Sequence changes in a minibinder against Bacillales uridine phosphorylase

The target is uridine phosphorylase from Bacillales: MCTAVRWHQTLSISLLAAEPTYLFKLDIFGGLSSTIQYGDILIVSAAQMQDGVSHWYLPDQTLVEADKELVEAACRYCEQKGYSYIKGHVVSMGAMLMETHNMVKEWSLADFLGVDMETATTLAIAHKFNKRAVGLLNLSDHLLHGDTLYSYTKDRELIESETDKAIRDVALYLSSKFY

The starting binder has the sequence: MTKEEKVDILAEAVAYPDKFNLGLERLVKYGDLSPSEVLELAFGYMNEVEKEGLSDEEIAEKAKKKFSKVFD

Folding the sequences together gives this model.
Amino acid sequence: MCTAVRWHQTLSISLLAAEPTYLFKLDIFGGLSSTIQYGDILIVSAAQMQDGVSHWYLPDQTLVEADKELVEAACRYCEQKGYSYIKGHVVSMGAMLMETHNMVKEWSLADFLGVDMETATTLAIAHKFNKRAVGLLNLSDHLLHGDTLYSYTKDRELIESETDKAIRDVALYLSSKFY
Amino acid sequence: MTKEEKVDILAEAVAYPDKFNLGLERLVKYGDLSPSEVLELAFGYMNEVEKEGLSDEEIAEKAKKKFSKVFD
Repeated sequence: MCTAVRWHQTLSISLLAAEPTYLFKLDIFGGLSSTIQYGDILIVSAAQMQDGVSHWYLPDQTLVEADKELVEAACRYCEQKGYSYIKGHVVSMGAMLMETHNMVKEWSLADFLGVDMETATTLAIAHKFNKRAVGLLNLSDHLLHGDTLYSYTKDRELIESETDKAIRDVALYLSSKFY
Repeated sequence: MTKEEKVDILAEAVAYPDKFNLGLERLVKYGDLSPSEVLELAFGYMNEVEKEGLSDEEIAEKAKKKFSKVFD
């Protein structure tokens, strides 16, 4: 598989110019829970703030919640469409290259569903500026299984691509419903 | 904003990940498009496009051709 031609469509979406303004974090995550499988949409209800940036927006917190109504609407839409999903917490950290086996174990035991880099910042910005936000994440690597980009398969690529399309459909639905 | 500007901004947003958010925001703020309209156009292209053997510039050029037919 040539990485130069692979489409990477799980990106942060911020529509700050419109009122009400919405931020959708569409990204990938590393799996931390045995309850998650490839093809699940992770609908983030809250993010633990270990990224070093989100604290500048919300200095008195360690956890930032997504917009509850956006989260519930996303769950209901996934159920309506038959999309596989799980709702829960992530940890956002800024130095993924410093990730250790002990950190993965600690996060898993604390019932975080996944780890990413930017969701806590997206939610913190939204909270600080009275905007509404939710994270919609795609499983790239199941960290409890020891999966890496080096173990990437054609089947995982297809599942990831189809899940990206489902995530985009959820984001489009939310933008239509709540704009 | 002109038709040509809308086409160029949207095409670059779908071809270059680092231009996506800024491009969509400019289209909503200055391009007389709702957030859902912008997302529908961008995601429609992204869901259907085949990027085999194409540079980001070639992807942008294909997107321009598609989006030129969308804007009046």

All structures and binding outcomes here are computed rather than measured, and reflect how a predictive model rates each variant's interface.

Mutant 1 changes the binder by Phe20→Val in helix 2 and Pro35→Leu and Phe43→Tyr in helix 3, and scores far below the starting design. Originally, Phe20 rests on target Leu11 and Ile13, Pro35 on target Leu15 and Tyr179, and Phe43 on target Ile13 and Arg168. The mutant cannot be placed reliably. Disturbed hydrophobic packing is a plausible cause, but no single change can be blamed.

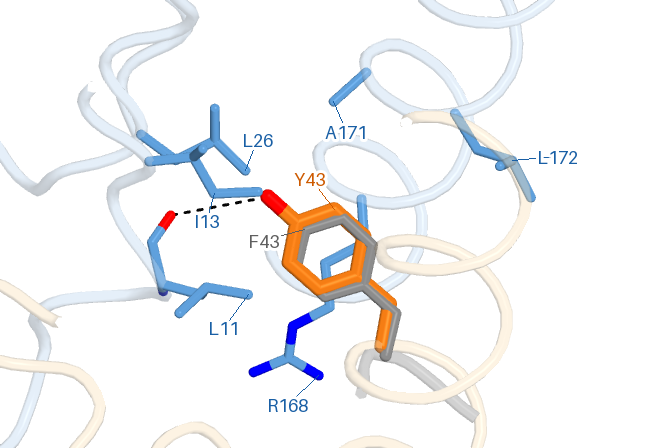
Phe43→Tyr is shown with the old side chain in gray, the new one in orange and target residues, including Ile13 and Arg168, in blue. Here and below, any dashes link polar atoms that lie close in one sampled model; the text follows the consensus of the predictions, so the two can differ.

Mutant 2 combines Lys29→Phe in helix 2 with Glu40→Val in helix 3, and the modelled interface deteriorates sharply. In the starting design, still the incumbent, Lys29 lies against target Ala17 and Glu40 against target Leu172. Although both partners are nonpolar, the hydrophobic replacements yield no dependable complex, which the old contacts do not explain.

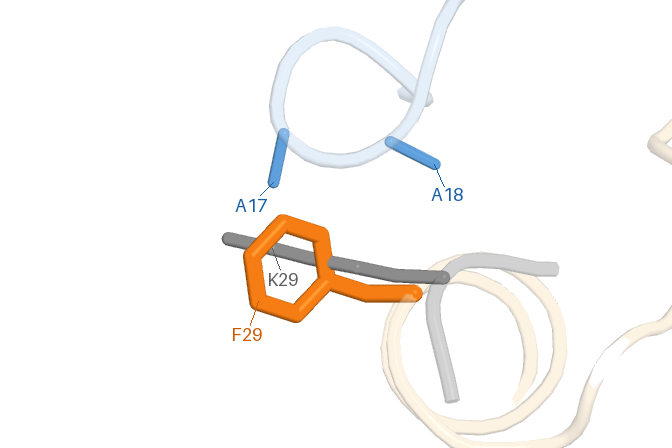
Lys29→Phe is shown beside target Ala17 and Ala18.

Mutant 3, with Val28→Ala in helix 2 and Lys51→Asp in the loop after helix 3, is predicted to be neutral and is not kept. Val28 grazes target Ala18, whereas alanine has no stable partner. Unlike the unengaged lysine, Asp51 hydrogen-bonds to target Ser161 and forms a salt bridge with target Lys165. Repulsion from nearby target Glu162 may offset these gains.

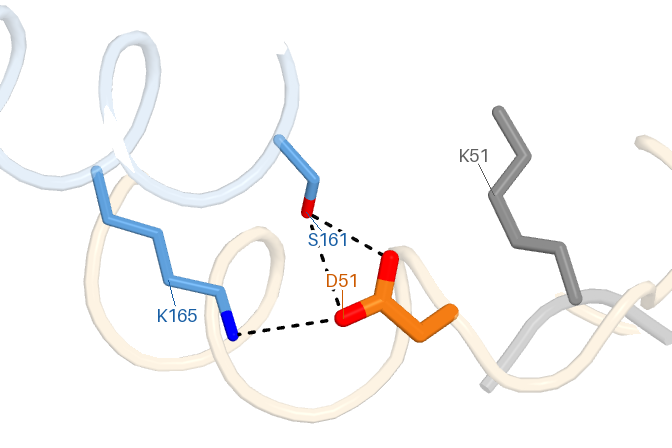
Lys51→Asp is shown near target Ser161 and Lys165, with the old binder superimposed on the new pose.

Mutant 4 carries Asn21→Phe in helix 2 and Asn47→Tyr in helix 3, a pair predicted to diminish binding greatly. Asn21 hydrogen-bonds to the backbone of target strand residues Ser12 and Ile13, while Asn47 contacts target Lys165 and hydrogen-bonds to target Arg168. No credible binding mode emerges. Phenylalanine cannot reproduce an amide's hydrogen bonds, and either ring may be too bulky.

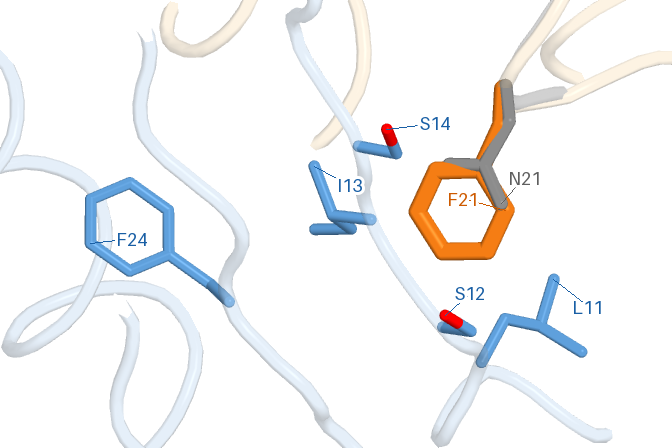
Asn21→Phe is overlaid on the incumbent's pose beside target Leu11 through Ser14.

Mutant 5 introduces Pro17→Thr and Asn21→Leu in helix 2 together with Glu40→Trp, and scores far below the incumbent. Pro17 has no persistent contact to lose, but leucine cannot make Asn21's hydrogen bonds, and tryptophan may crowd target Leu172. The mutant's placement is too uncertain to confirm either explanation.

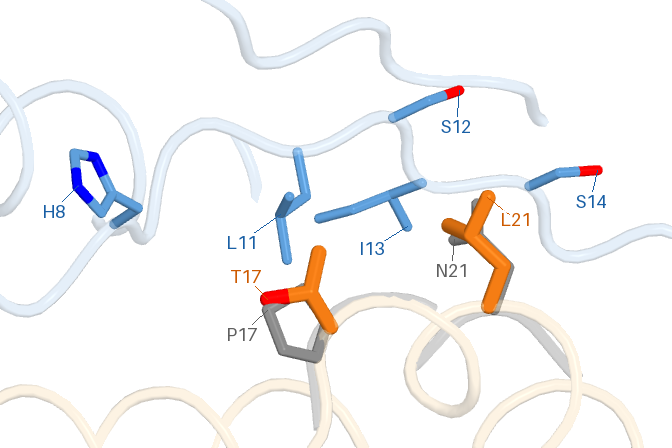
Asn21→Leu and Pro17→Thr are overlaid on the incumbent's pose near target His8, Ser12 and Ile13.

Mutant 6 joins Ser34→His, in the loop before helix 3, to Ser36→Val and Glu40→Lys within that helix, and the modelled interface improves. His34 and Lys40 keep their predecessors' contacts with target Tyr179 and Leu172, respectively. Val36 retains target Ser175 and Ser176 and also reaches Tyr179. Binder Leu39 gains target Leu172, while Lys29 leaves target Ala17 and Pro35 leaves target Leu15. Fuller nonpolar packing along the target helix may account for the gain. This mutant becomes the incumbent.

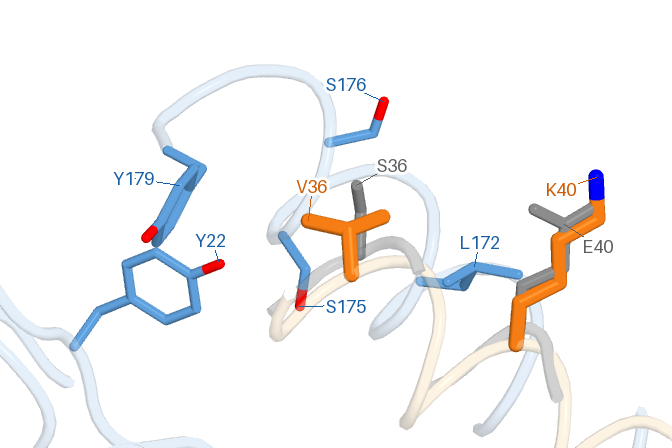
Ser36→Val and Glu40→Lys are shown with target Leu172, Ser175, Ser176 and Tyr179.

In mutant 7, Phe20→Ile with His34→Met is predicted to be deleterious. Ile20 keeps target Leu11 but loses target Ile13, suggesting that the ring's reach helps cover this strand. Met34 still meets target Tyr179. However, binder Val36 loses target Ser175 and Tyr179, and Leu39 loses target Leu172, so packing thins on the target helix too.

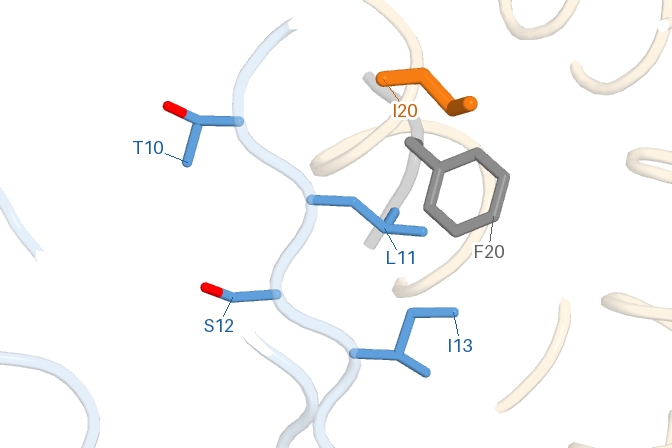
Phe20→Ile is shown against target Thr10 through Ile13.

With Phe43→Ile and Lys51→Ala, mutant 8 scores far below the incumbent. Ile43 holds target Arg168 but no longer reaches target Ile13, and position 51 is unengaged before and after. The binder shifts, so that Val36 loses target Ser175 and Glu50 forms a salt bridge with target Arg168 while approaching the like-charged Asp164. Losing the aromatic link between the target's strand and helix is the likelier cause.

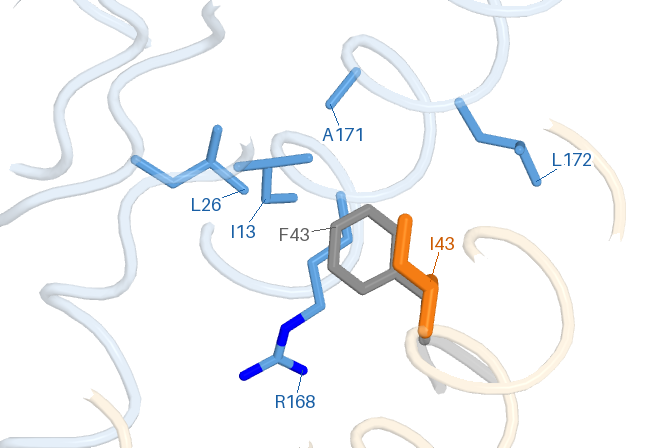
Phe43→Ile is shown among target Ile13, Leu26, Arg168 and Leu172.

Mutant 9 places Val36→Pro and Leu39→Tyr in helix 3, and the modelled interface deteriorates markedly. Pro36 keeps target Ser176 and Tyr179 but loses Ser175, while Tyr39 exchanges target Leu172 for Phe24 and Ser175. The binder moves, perhaps to accommodate the ring, and a new hydrogen bond from His34 to target Tyr179 does not compensate.

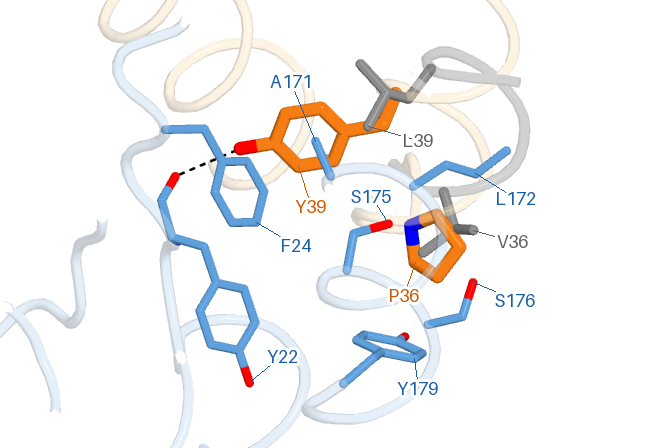
Val36→Pro and Leu39→Tyr are shown with target Phe24, Leu172, Ser175 and Tyr179.

Mutant 10 pairs Pro17→Met with Phe43→Trp and is predicted to diminish binding. In the incumbent, Pro17 sits against target Gln9, whereas methionine only brushes target His8 and Gln9. Trp43 keeps target Arg168 and trades Ile13 for Leu11, Leu26, Ala171 and Leu172, but binder Val36 loses target Tyr179. The larger ring may gain its local contacts at the expense of fit elsewhere.

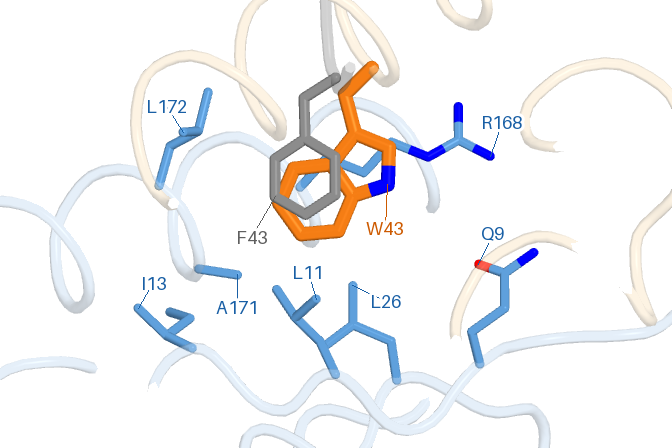
Phe43→Trp is shown among target Leu11, Ile13, Leu26, Arg168 and Leu172.

Mutant 11, bearing Val36→Ser and the loop change Ser55→Asp, is predicted to be strongly deleterious. Ser36 touches target Ser175 and Ser176 but not Tyr179, and binder Leu39 loses target Leu172, undoing contacts gained in mutant 6. Position 55 has no lasting target contact in either form. This points to valine's value at position 36, although an indirect effect of Asp55 cannot be excluded.

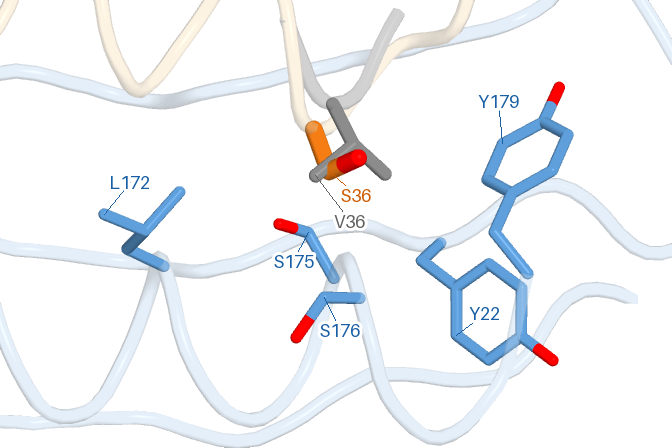
Val36→Ser is shown beside target Ser175, Ser176 and Tyr179.

Mutant 12 combines Gly44→Asp in helix 3 with Lys51→Asp and scores above the incumbent, which it replaces. Asp51 hydrogen-bonds to target Ser161 despite the nearby target Glu162, whereas neither glycine nor aspartate at position 44 engages the target. The binder resettles, bringing Pro35 onto target Ile13 and Glu50 into a salt bridge with target Arg168, close to Asp164. Because Lys51→Asp also occurs in the neutral mutant 3, the gain may depend on the accompanying sequence, for example through a steadier helix once glycine is replaced.

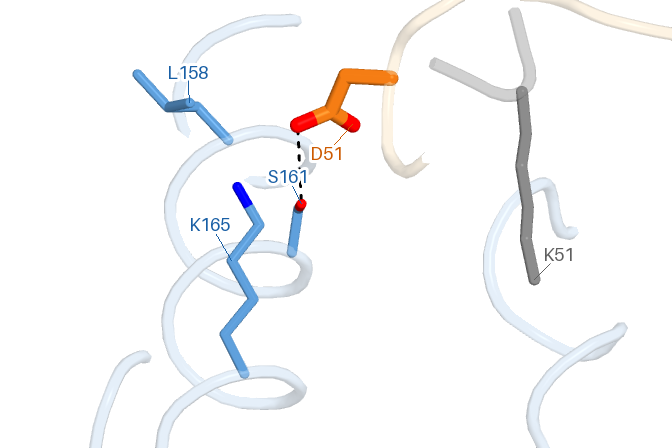
Lys51→Asp is shown near target Leu158, Ser161 and Lys165, with the old binder superimposed on the new pose.

In mutant 13, Leu24→Val in helix 2 accompanies Val36→Leu, and the modelled interface deteriorates. Position 24 gives up a marginal contact with target Leu11, while Leu36 keeps valine's partners. Elsewhere, despite some new contacts, Phe20 loses target Gln9, Pro35 loses target Ile13 and Leu39 loses target Leu172. The altered side-chain volumes may unsettle neighbouring packing.

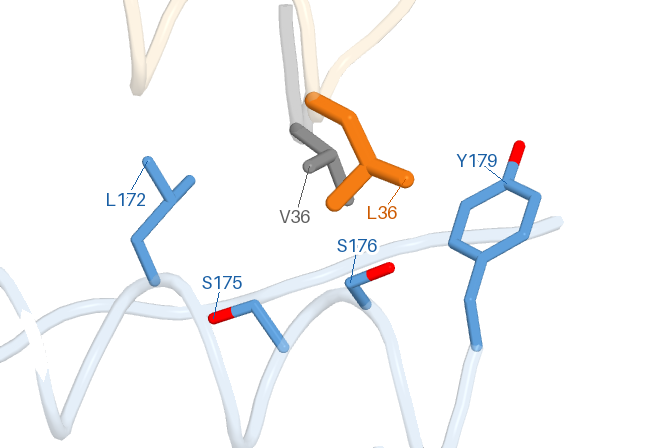
Val36→Leu is shown with target Leu172, Ser175, Ser176 and Tyr179.

Mutant 14 carries Lys29→Leu and Leu39→Phe and scores far below the incumbent. Leu29 gains a contact with target Ala17, but Phe39 abandons target Leu11 and Leu172 for Ile13, Leu15 and Ser175. The binder is displaced, and Asn21 loses its hydrogen bond to the backbone of target Thr10. Together with mutant 9, this suggests that a ring fits position 39 less well than leucine.

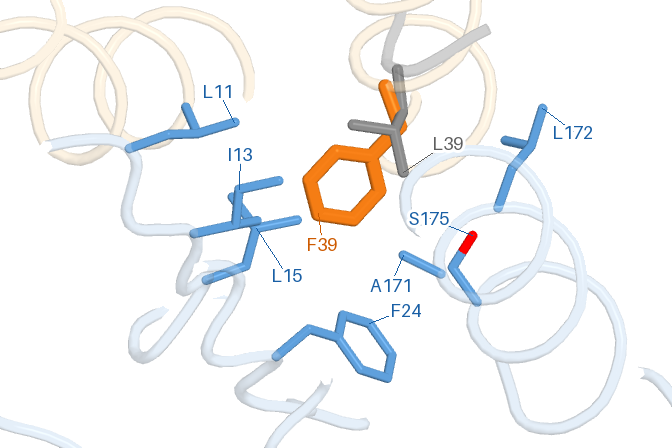
Leu39→Phe is shown among target Leu11, Ile13, Leu15, Leu172 and Ser175.

The changes in mutant 15, Pro17→Val, Asn21→Gln and His34→Met, are predicted to diminish binding substantially. Val17 loses proline's contact, now with target Arg6. Gln21 touches target Ser12 but lacks asparagine's hydrogen bonds to the backbone of target Thr10 and Ser12, possibly because the extra methylene misplaces the amide. Met34 stays against target Tyr179 without histidine's hydrogen bond.

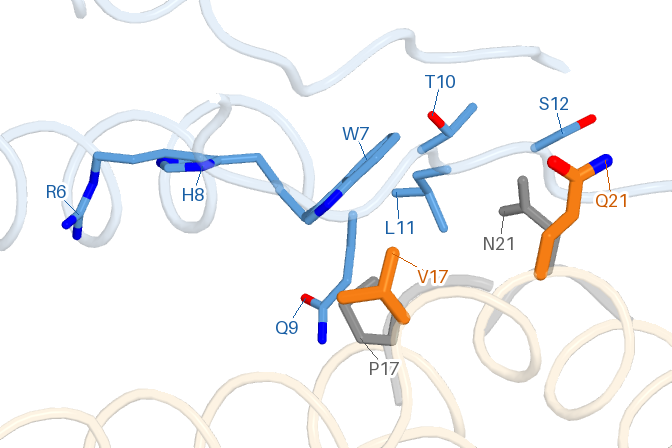
Asn21→Gln and Pro17→Val are shown along target Arg6 through Ser12.

Mutant 16 introduces Phe43→Lys and Asp51→Lys, and the modelled interface deteriorates severely, leaving no trustworthy placement. In the incumbent, Phe43 lies against target Leu11 and Arg168, and Asp51 hydrogen-bonds to target Ser161. The lysines would replace both interactions with positive charge near target Lys165 and Arg168, where repulsion is plausible.

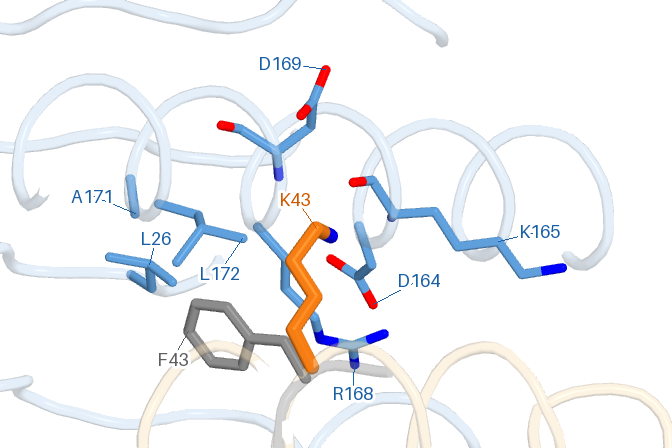
Phe43→Lys is overlaid on the incumbent's pose near target Lys165, Arg168 and Leu172.

Mutant 17, with Val28→His and Val36→Glu, is predicted to be highly deleterious. His28 meets target Ala17 in place of valine's glancing contacts with target Ser14 and Leu16. Glu36 retains target Ser176 but loses Ser175 and Tyr179, suggesting that a flexible, charged side chain suits this patch poorly.

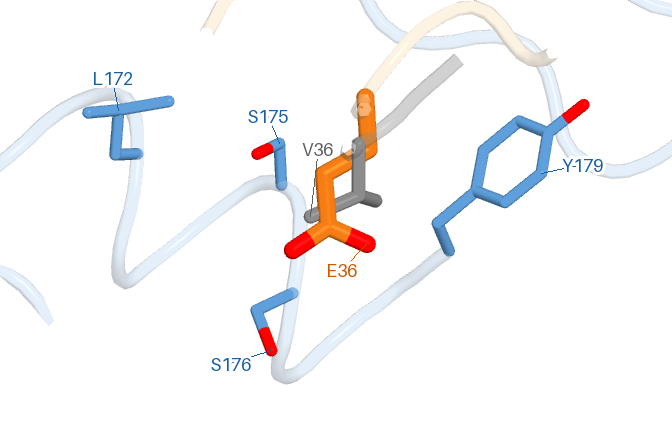
Val36→Glu is shown beside target Ser175, Ser176 and Tyr179.

Mutant 18 pairs His34→Asp with Tyr45→Phe in helix 3 and scores below the incumbent. Asp34 loses both the packing and the hydrogen bond that histidine makes with target Tyr179. Neither residue at position 45 has a stable target contact, so position 34 is the more likely source of the decline.

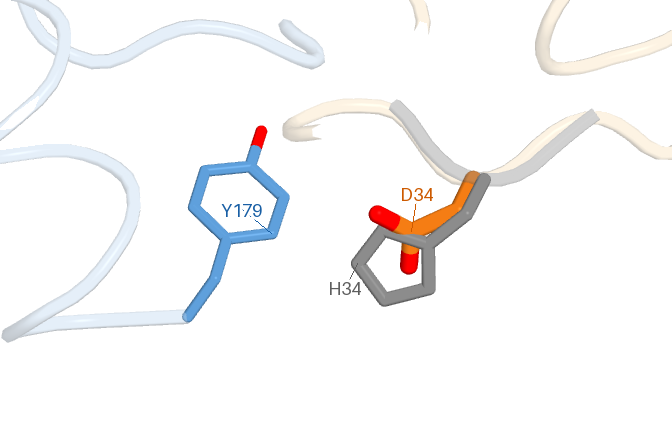
His34→Asp is shown beside target Tyr179.

The best design overall is mutant 12, which carries Ser34→His, Ser36→Val, Glu40→Lys, Gly44→Asp and Lys51→Asp. It scores far above the starting design, and its interface is predicted with confidence.

Its sequence is: MTKEEKVDILAEAVAYPDKFNLGLERLVKYGDLHPVEVLKLAFDYMNEVEDEGLSDEEIAEKAKKKFSKVFD

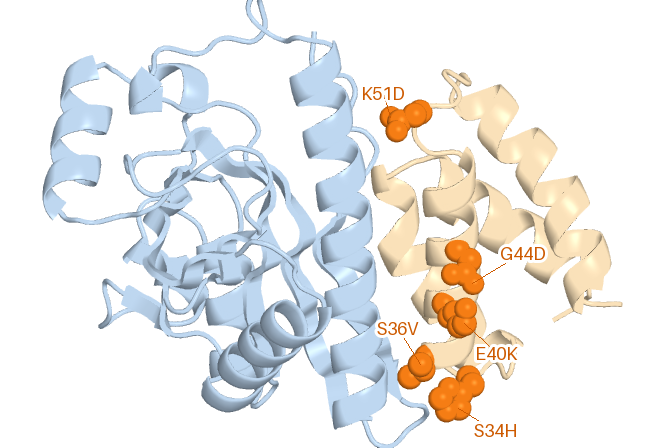
The final complex is shown with the target in pale blue, the binder in pale orange and side chains that differ from the start as orange spheres.

The predictions favor a binder that covers both the target strand around Leu11 and Ile13 and the target helix running from Ser161 toward Tyr179. Since every mutant combines changes, preferences at individual positions are inferences. The binder's hydrophobic core contacts are best served by phenylalanine at 20 and 43, leucine at 39 and a compact valine at 36, with Pro35 alongside and Met46 and Val49 against target Trp7. Around them, the predictions favor well-placed polar groups: Asn21 for the target strand's backbone, His34 for target Tyr179, Asn47 and Glu50 for target Arg168 and, in the presence of Asp44, Asp51 for target Ser161. They disfavor aromatic rings at binder position 39, replacement of Phe43 even by other aromatics, longer or nonpolar substitutes for Asn21, and serine, proline, leucine or glutamate at 36. Added bulk or hydrophobicity tends to score poorly when it displaces existing packing or hydrogen bonds.